The target was a DUF736 domain-containing protein.

Target sequence: MSSKLASLTKNDKDIFVGTLATMAVRTRISIVPNAKAHGDQPDYRIFANGDYEIGAAWKKMSETTGNEYLSVKMAAPELGAMAIYANVIALDQIGEDNVTHLMLWSAREPQASASQMAA

Starting minibinder sequence: SKALAKLVAEVQQPFIKFEIEKLKEEPSEELFNLFVEEILETIMALKEAGMSPKFIKLLKDLLVEAISKESKEGAKEFEKRFEEFYEKYIKNN

This is the structural model for those sequences.
Amino acid sequence: MSSKLASLTKNDKDIFVGTLATMAVRTRISIVPNAKAHGDQPDYRIFANGDYEIGAAWKKMSETTGNEYLSVKMAAPELGAMAIYANVIALDQIGEDNVTHLMLWSAREPQASASQMAA
Amino acid sequence: SKALAKLVAEVQQPFIKFEIEKLKEEPSEELFNLFVEEILETIMALKEAGMSPKFIKLLKDLLVEAISKESKEGAKEFEKRFEEFYEKYIKNN
Repeated sequence: MSSKLASLTKNDKDIFVGTLATMAVRTRISIVPNAKAHGDQPDYRIFANGDYEIGAAWKKMSETTGNEYLSVKMAAPELGAMAIYANVIALDQIGEDNVTHLMLWSAREPQASASQMAA
Repeated sequence: SKALAKLVAEVQQPFIKFEIEKLKEEPSEELFNLFVEEILETIMALKEAGMSPKFIKLLKDLLVEAISKESKEGAKEFEKRFEEFYEKYIKNN
């Protein structure tokens, strides 16, 4: 069992790239800014292998620090029957292999998030 | 560094609350072990990302605090498990 789903590198175009590793899959992913985001649209879209959309992410502000992070939801047949929730957090220093962020698994109850009713 | 540890603890809080509430309703050593393993794997991921032992201990303190809000007994047991984990995987690696 692992809480880390991916190690990510954020580039200067605000795109995060890395390898998603779950029990079901091991695949390259990219988290790409959604330039048309308005209202309740996600801030980022998540793709596997360049063009297969598997999820979305929303910018969030930490209540304890004021720092930004991403709230992630991924759902695709290849990932299993249940959606995968996670958070993308920035590291203090660039890590091994230019890793700048970690995607950490998160447990979420459907009724615990106001945004879940939009689905 | 201190901000990062706080953020990690903050995003873990829903998991901590959910699992401890389950354990209060139906105590299970197996469920507690899985809970502890999940938290320790998160800590290991940060160690592997290059975080210092000092950061790891700060993060542990914040996680103990978060767990103690839900269960003081659970927090004491987690801290005992962390010390064993720290000696085996962090201090010497």

All structures and changes in binding described here were predicted by computation, not observed in experiments.

## Variant 1: E10D and F18D

The first variant carried E10D and F18D, both in the binder's first helix. E10 had hydrogen-bonded to target S62 and T64 and to the backbone of E63 and T64, while F18 lay against target E109.

Predicted affinity was far lower than for the starting design, and no reliable bound arrangement emerged. Aspartate keeps glutamate's charge but is one carbon shorter, so D10 may have fallen short of its partners. Its effect could not be separated from that of F18D.

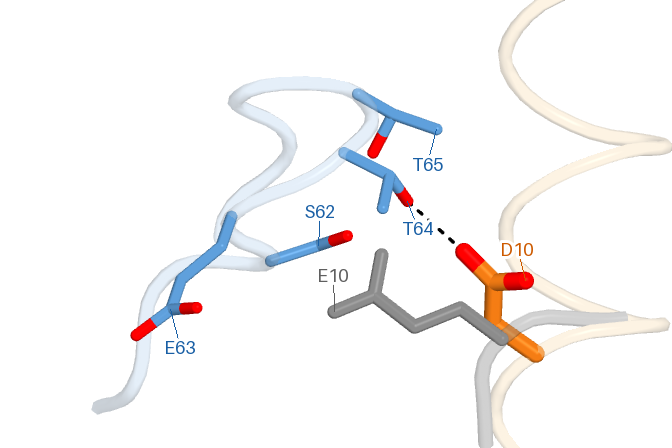
E10D beside target S62, E63, T64 and T65, with the old side chain in gray, the new one in orange and target residues in blue. Throughout, dashed lines are the polar contacts of just the one model drawn; the description keeps to bonds found in a majority of the models.

## Variant 2: S1R

S1R changed the binder's N-terminal residue, whose backbone hydrogen-bonded to target D92.

The modelled interaction got weaker. Arginine kept the backbone bond, rested against D92 and formed a salt bridge with it, so the contacts did not explain the loss. An exposed salt bridge often earns little, because water competes for both charges.

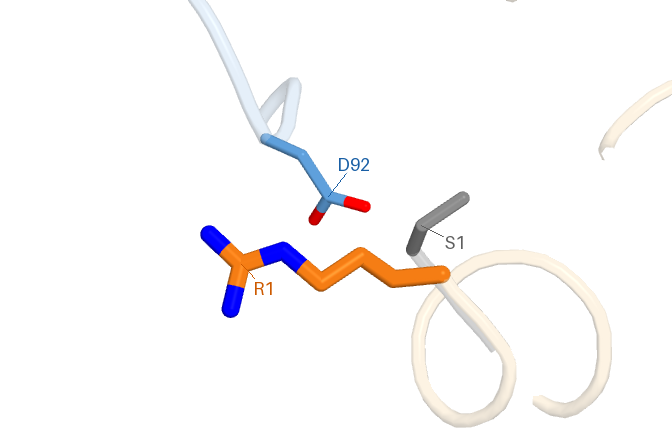
S1R next to target D92.

## Variant 3: L4H

In helix 1, L4H replaced a leucine that sat against target L91 and D92.

This variant was predicted to bind far worse than the starting design and could not be placed on the target with confidence. Histidine is flatter and more polar than leucine, and probably made a poor partner for the nonpolar surface around target L91.

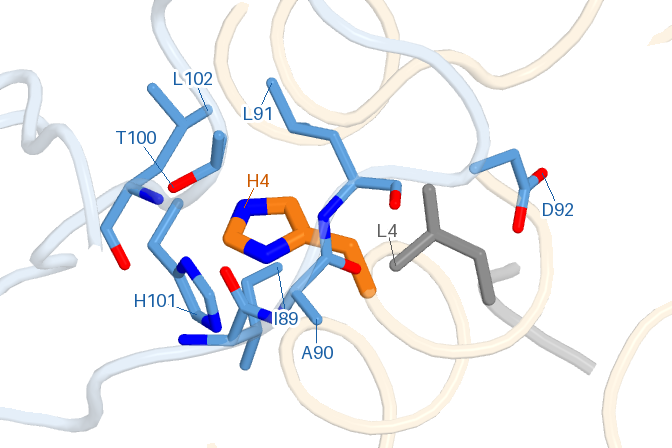
L4H, overlaid on the earlier design's pose, near target I89, L91, D92 and L102.

## Variant 4: V11I

V11I added one carbon to a helix 1 side chain that contacted target Y69 and N87.

Predicted affinity was higher, and this variant replaced the starting design as the incumbent, the design on which further mutations were made. Isoleucine touched the same two strand residues. It likely filled the space beside them more completely while keeping valine's branch at the beta carbon, next to the backbone.

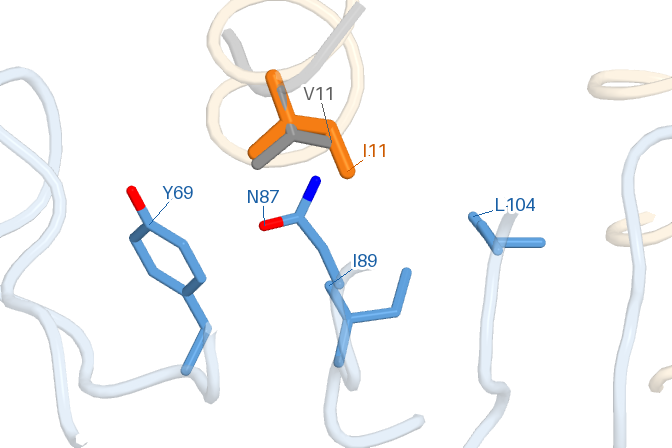
V11I among target Y69, N87, I89 and L104.

## Variant 5: A3V

A3V enlarged a helix 1 alanine that only grazed target T65 and N67.

The result was a weaker modelled interaction than the incumbent's. Valine settled against T65, but binder K6 lost its own contact with that threonine. The mutation may simply have traded one contact for another while giving up alanine's strong preference for a helix.

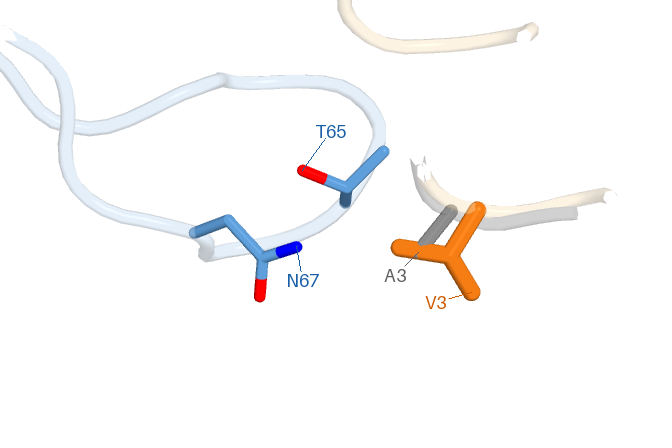
A3V beside target T65 and N67.

## Variant 6: L46I

In helix 2, L46I moved the branch point of a side chain that lightly brushed target I89 and L102 in the incumbent.

Predicted affinity was much lower. I46 made no consistent target contact, and binder E10 drew away from target E63. The loss of such light contact hardly explained so large a drop. Possibly the beta branch disturbed how the binder's helices fitted together, shifting a distant part of the interface.

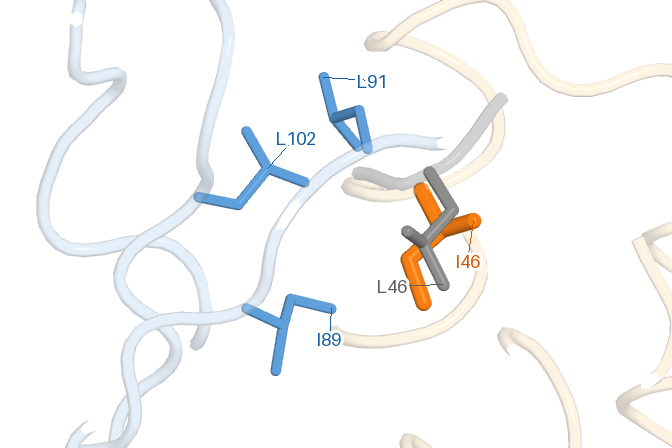
L46I with target I89, L91 and L102.

## Variant 7: I11Y and M51N

I11Y put an aromatic ring where isoleucine met target Y69 and N87. With it came M51N, at a binder loop residue that skimmed target L91 and D92.

The pair was predicted to bind far worse, with no dependable complex to inspect. Tyrosine may have been too bulky for a space that accommodated valine and isoleucine, although replacing the nonpolar methionine could also have contributed.

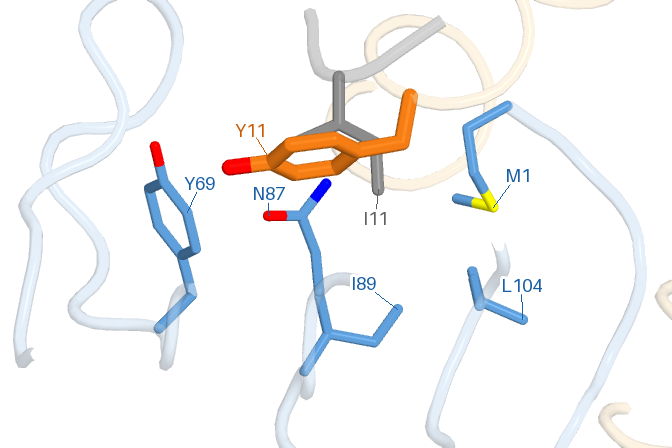
I11Y near target M1, Y69, N87, I89 and L104.

## Variant 8: E10L

E10L removed the binder carboxylate that hydrogen-bonded to the target's S62 to T64 segment, close to the like charge of target E63.

The modelled interaction became far weaker, and the binder's position was left uncertain. Leucine's side chain cannot accept hydrogen bonds from hydroxyls or backbone amides. Those bonds were apparently worth much more than any relief from charge repulsion.

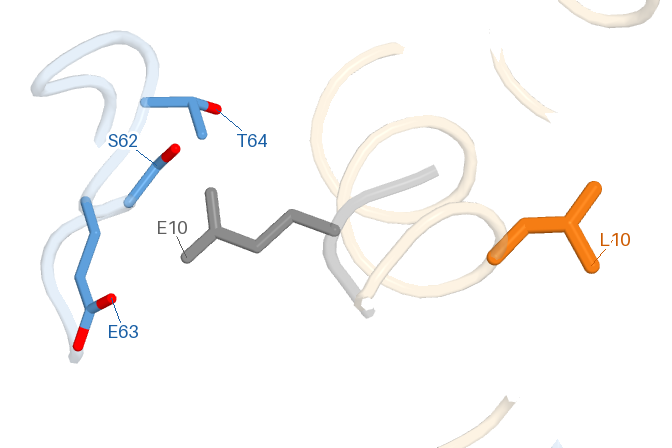
E10L, superimposed on the earlier design's pose, with target S62, E63 and T64.

## Variant 9: L4H and L7N

L4H and L7N made two helix 1 leucines polar. In the incumbent, L4 touched target D92, and L7 lay against target Y69 and I89.

Predicted affinity fell steeply, and no convincing binding mode was found. Asparagine was probably a poor match for that aromatic and aliphatic surface. However, L4H alone had already been very damaging in the starting design, so the cost of L7N remained unknown.

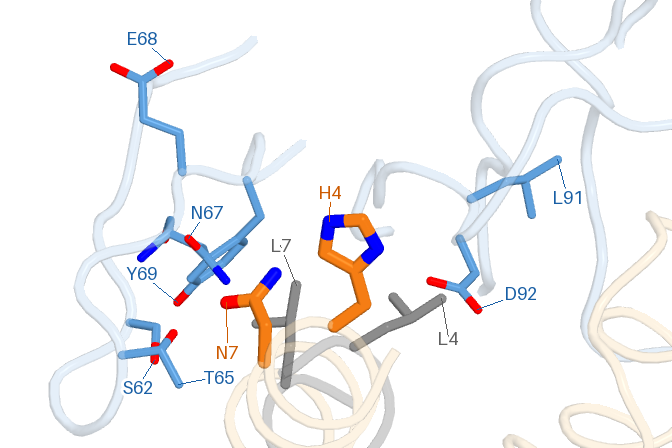
L7N and L4H with target residues including S62, Y69, L91 and D92.

## Variant 10: F18R and F55N

F18R in helix 1 and F55N in helix 3 replaced two phenylalanines, neither of which held a lasting target contact in the incumbent.

This variant was predicted to bind better, and both mutations were carried forward alongside V11I. R18 only just reached target P110, N55 made no consistent contact, and binder L4 gained a contact with target I89. Contacts at the mutated sites offered little explanation. A subtle adjustment of the binder's fold or seating was plausible, but neither mutation could be credited individually.

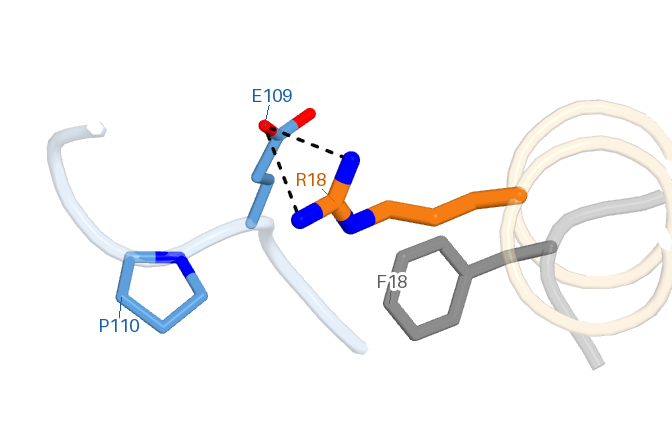
F18R near target E109 and P110.

## Variant 11: E38H

E38H altered a helix 2 glutamate that hydrogen-bonded to target S3 through both backbone and side chain and leaned on target W105.

The modelled interaction got stronger, making this variant the incumbent. Histidine preserved those contacts and also fitted closely against S3. Its ring probably suited the site by combining hydrogen-bonding nitrogens for the serine with a flat surface for packing.

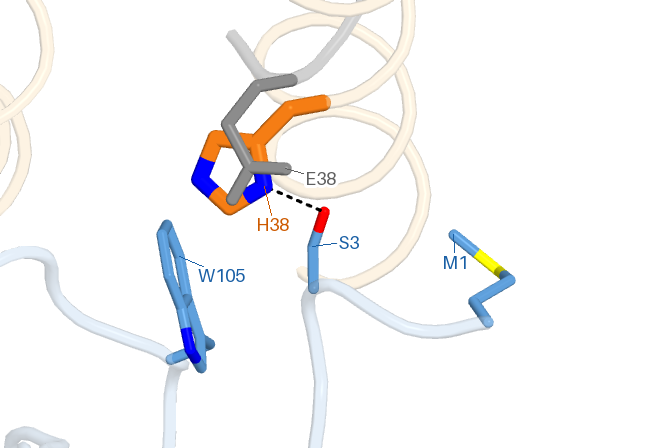
E38H with target M1, S3 and W105.

## Variant 12: H38S

H38S exchanged that histidine, which bonded to target S3 and lay against both S3 and W105, for a small polar residue.

Predicted affinity was far lower. Serine still hydrogen-bonded to S3 and now touched target S2, but no longer reached W105. In binder helix 2, T42 and L46 gained contacts with target L104 and L102, respectively. In helix 1, L4, E10 and F15 lost their packing against target I89, E63 and A107. Both glutamate and histidine had reached W105, suggesting that this contact helped to seat the whole binder.

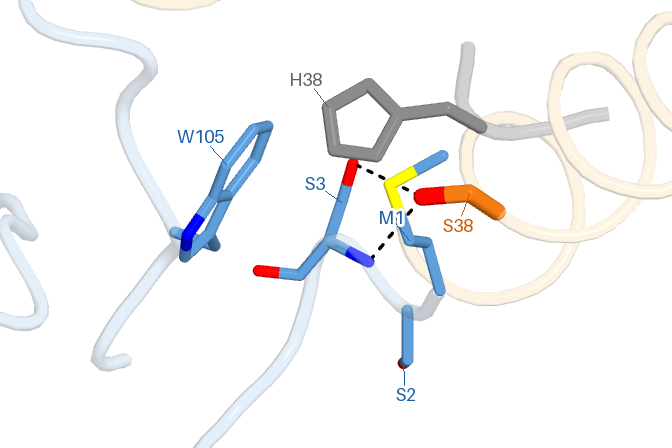
H38S beside target M1, S2, S3 and W105.

## Variant 13: A45L and A49L

A45L and A49L enlarged two helix 2 alanines, which touched target K4 and L91, respectively.

Together they made the modelled interaction much weaker. L45 still met K4, whereas L49 contacted target L102 instead of L91. Small side chains may have let this helix lie close to the target, though either leucine could have caused most of the loss.

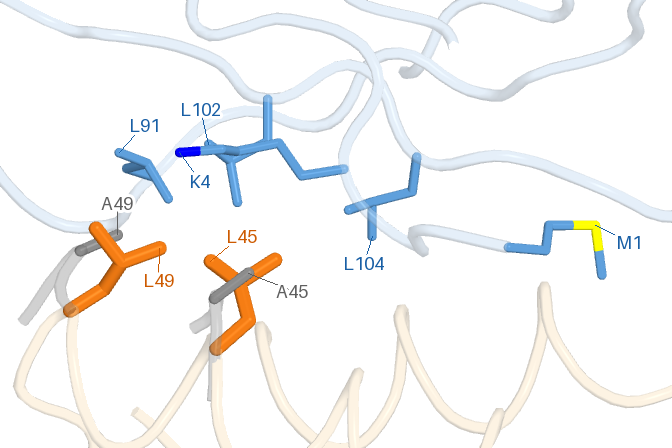
A45L and A49L with target M1, K4, L91, L102 and L104.

## Variant 14: L4K and E10N

L4K introduced a positive charge where leucine contacted target I89 and D92. E10N shortened and neutralized the side chain bonded to the target's S62 to T64 segment.

The binder was predicted to bind far worse and had no well-defined placement. Lysine may have suited I89 poorly despite the nearby aspartate, and asparagine may have lacked the reach and charge for glutamate's bonds. Both readings agreed with earlier variants, but neither was isolated here.

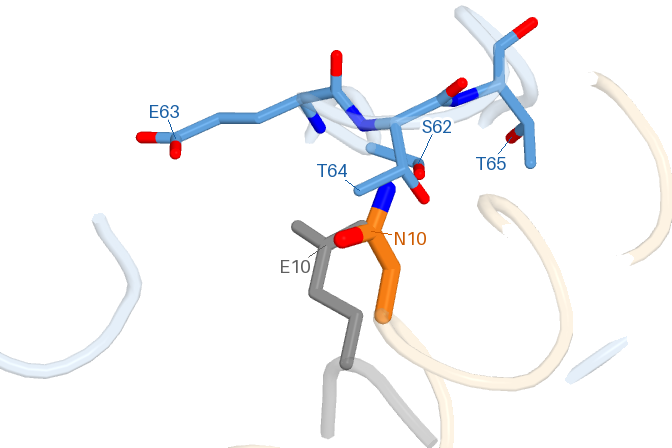
E10N, overlaid on the earlier design's pose, beside target S62 through T65.

## Variant 15: V8A and I11L

V8A trimmed a helix 1 residue in marginal contact with target I89, while I11L reshaped the side chain resting on target Y69 and N87.

Predicted affinity dropped sharply, leaving no trustworthy complex. Binder position 11 may favor a compact, beta-branched shape, which both leucine and tyrosine lack. Each was tested only with a second mutation, however, and V8A could have loosened the binder's own packing.

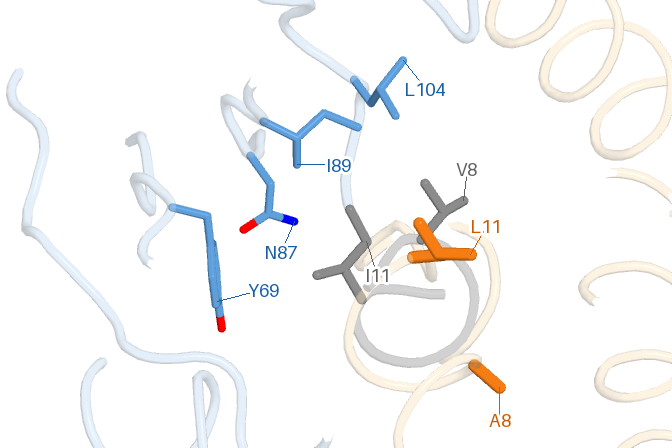
I11L and V8A, placed on the earlier design's pose, with target Y69, N87, I89 and L104.

## Variant 16: L4Y

L4Y substituted a larger, aromatic side chain for the binder leucine lying against target I89 and D92.

The variant was predicted to bind worse. Tyrosine kept both contacts and added target L91. Binder A3 took over from K6 against target T65, and binder A49 picked up target L102. The added contacts did not account for the decline. The ring perhaps supplied some of the nonpolar surface that histidine lacked, yet fitted less comfortably than leucine.

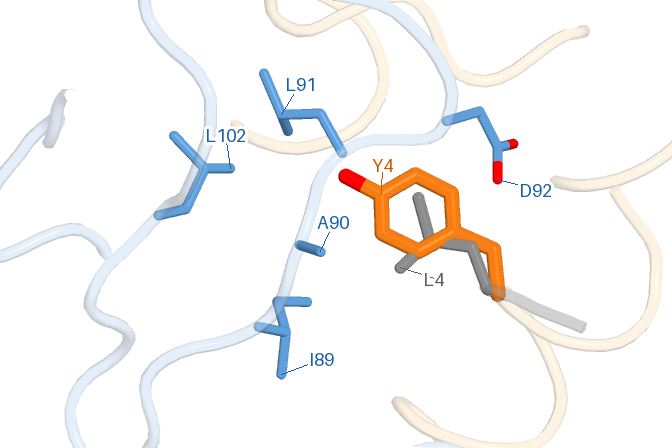
L4Y among target I89, A90, L91, D92 and L102.

## Variant 17: K6A

K6A removed the charge and most of the length of a helix 1 lysine that rested on target T65.

Predicted affinity was essentially unchanged, and the incumbent, with K6, was retained. Alanine made only glancing contact with target T64 and T65. The lysine's contact seemed to contribute little, or alanine's helix preference made up for its loss.

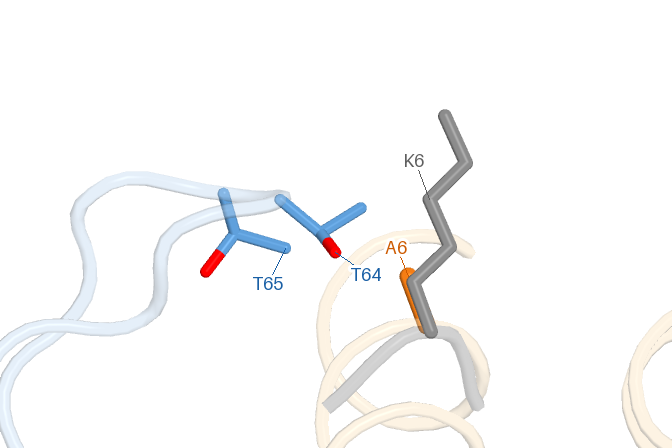
K6A next to target T64 and T65.

## Variant 18: L7H

L7H placed a polar ring in helix 1 where leucine contacted target Y69 and I89.

The modelled interaction was far weaker. Histidine touched target Y69 and S62 but not I89, and binder L4, K6 and E10 lost their packing against target I89, T65 and E63, respectively. Leucine's nonpolar bridge between Y69 and I89 probably held this stretch of helix in place.

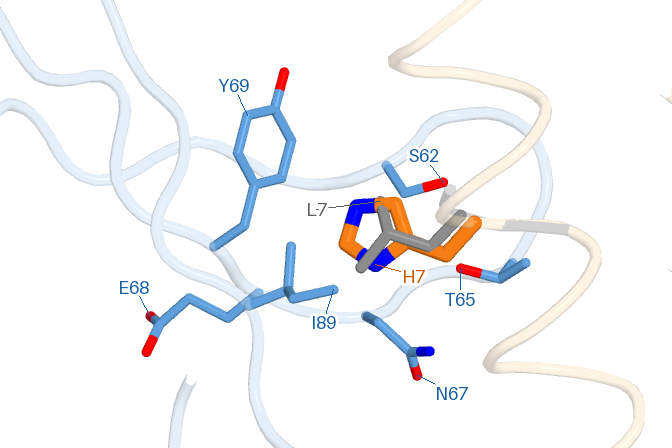
L7H with target residues including S62, Y69 and I89.

## The final design

The best design was variant 11, which carried V11I, F18R, E38H and F55N. It was predicted to bind far better than the starting design, and its interface was modelled with confidence.

Final sequence: SKALAKLVAEIQQPFIKREIEKLKEEPSEELFNLFVEHILETIMALKEAGMSPKNIKLLKDLLVEAISKESKEGAKEFEKRFEEFYEKYIKNN

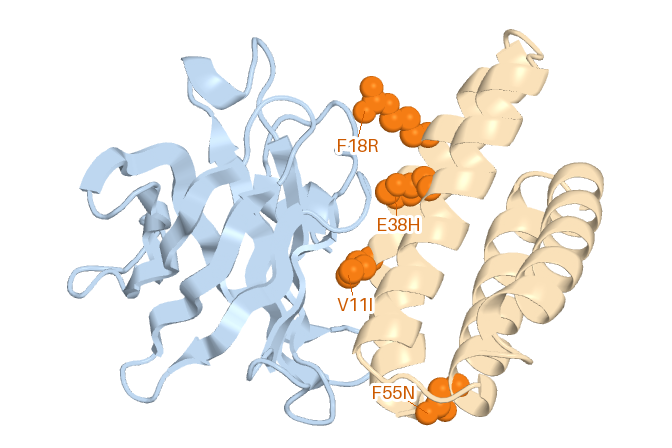
The whole final complex, with the target in pale blue, the binder in pale orange and side chains that differ from the start as orange spheres.

## What this target wants from a binder

The predictions favored an aliphatic face on binder helix 1: leucine at position 4 against target I89 and D92, leucine at 7 across target Y69 and I89, and isoleucine at 11 against target Y69 and N87. Beside these, they favored glutamate at 10 to hydrogen-bond with the target's S62 to T64 segment, despite the charge on E63. Binder F15 also contacted target W105 and A107 but was never varied, while position 6 tolerated alanine.

On helix 2, the preferred residues were histidine at 38, able both to bond with target S3 and to reach W105, leucine at 46, and the alanine pair at 45 and 49. Polar replacements for the phenylalanines at binder positions 18 and 55 helped when made together.

The predictions argued against histidine at binder positions 4 or 7, loss of the glutamate at 10, serine at 38, and extra bulk at 3, 4 or the alanine pair. An added salt bridge to target D92 did not raise predicted affinity either. Side chains that fitted their sites and preserved the neighboring contacts generally fared best.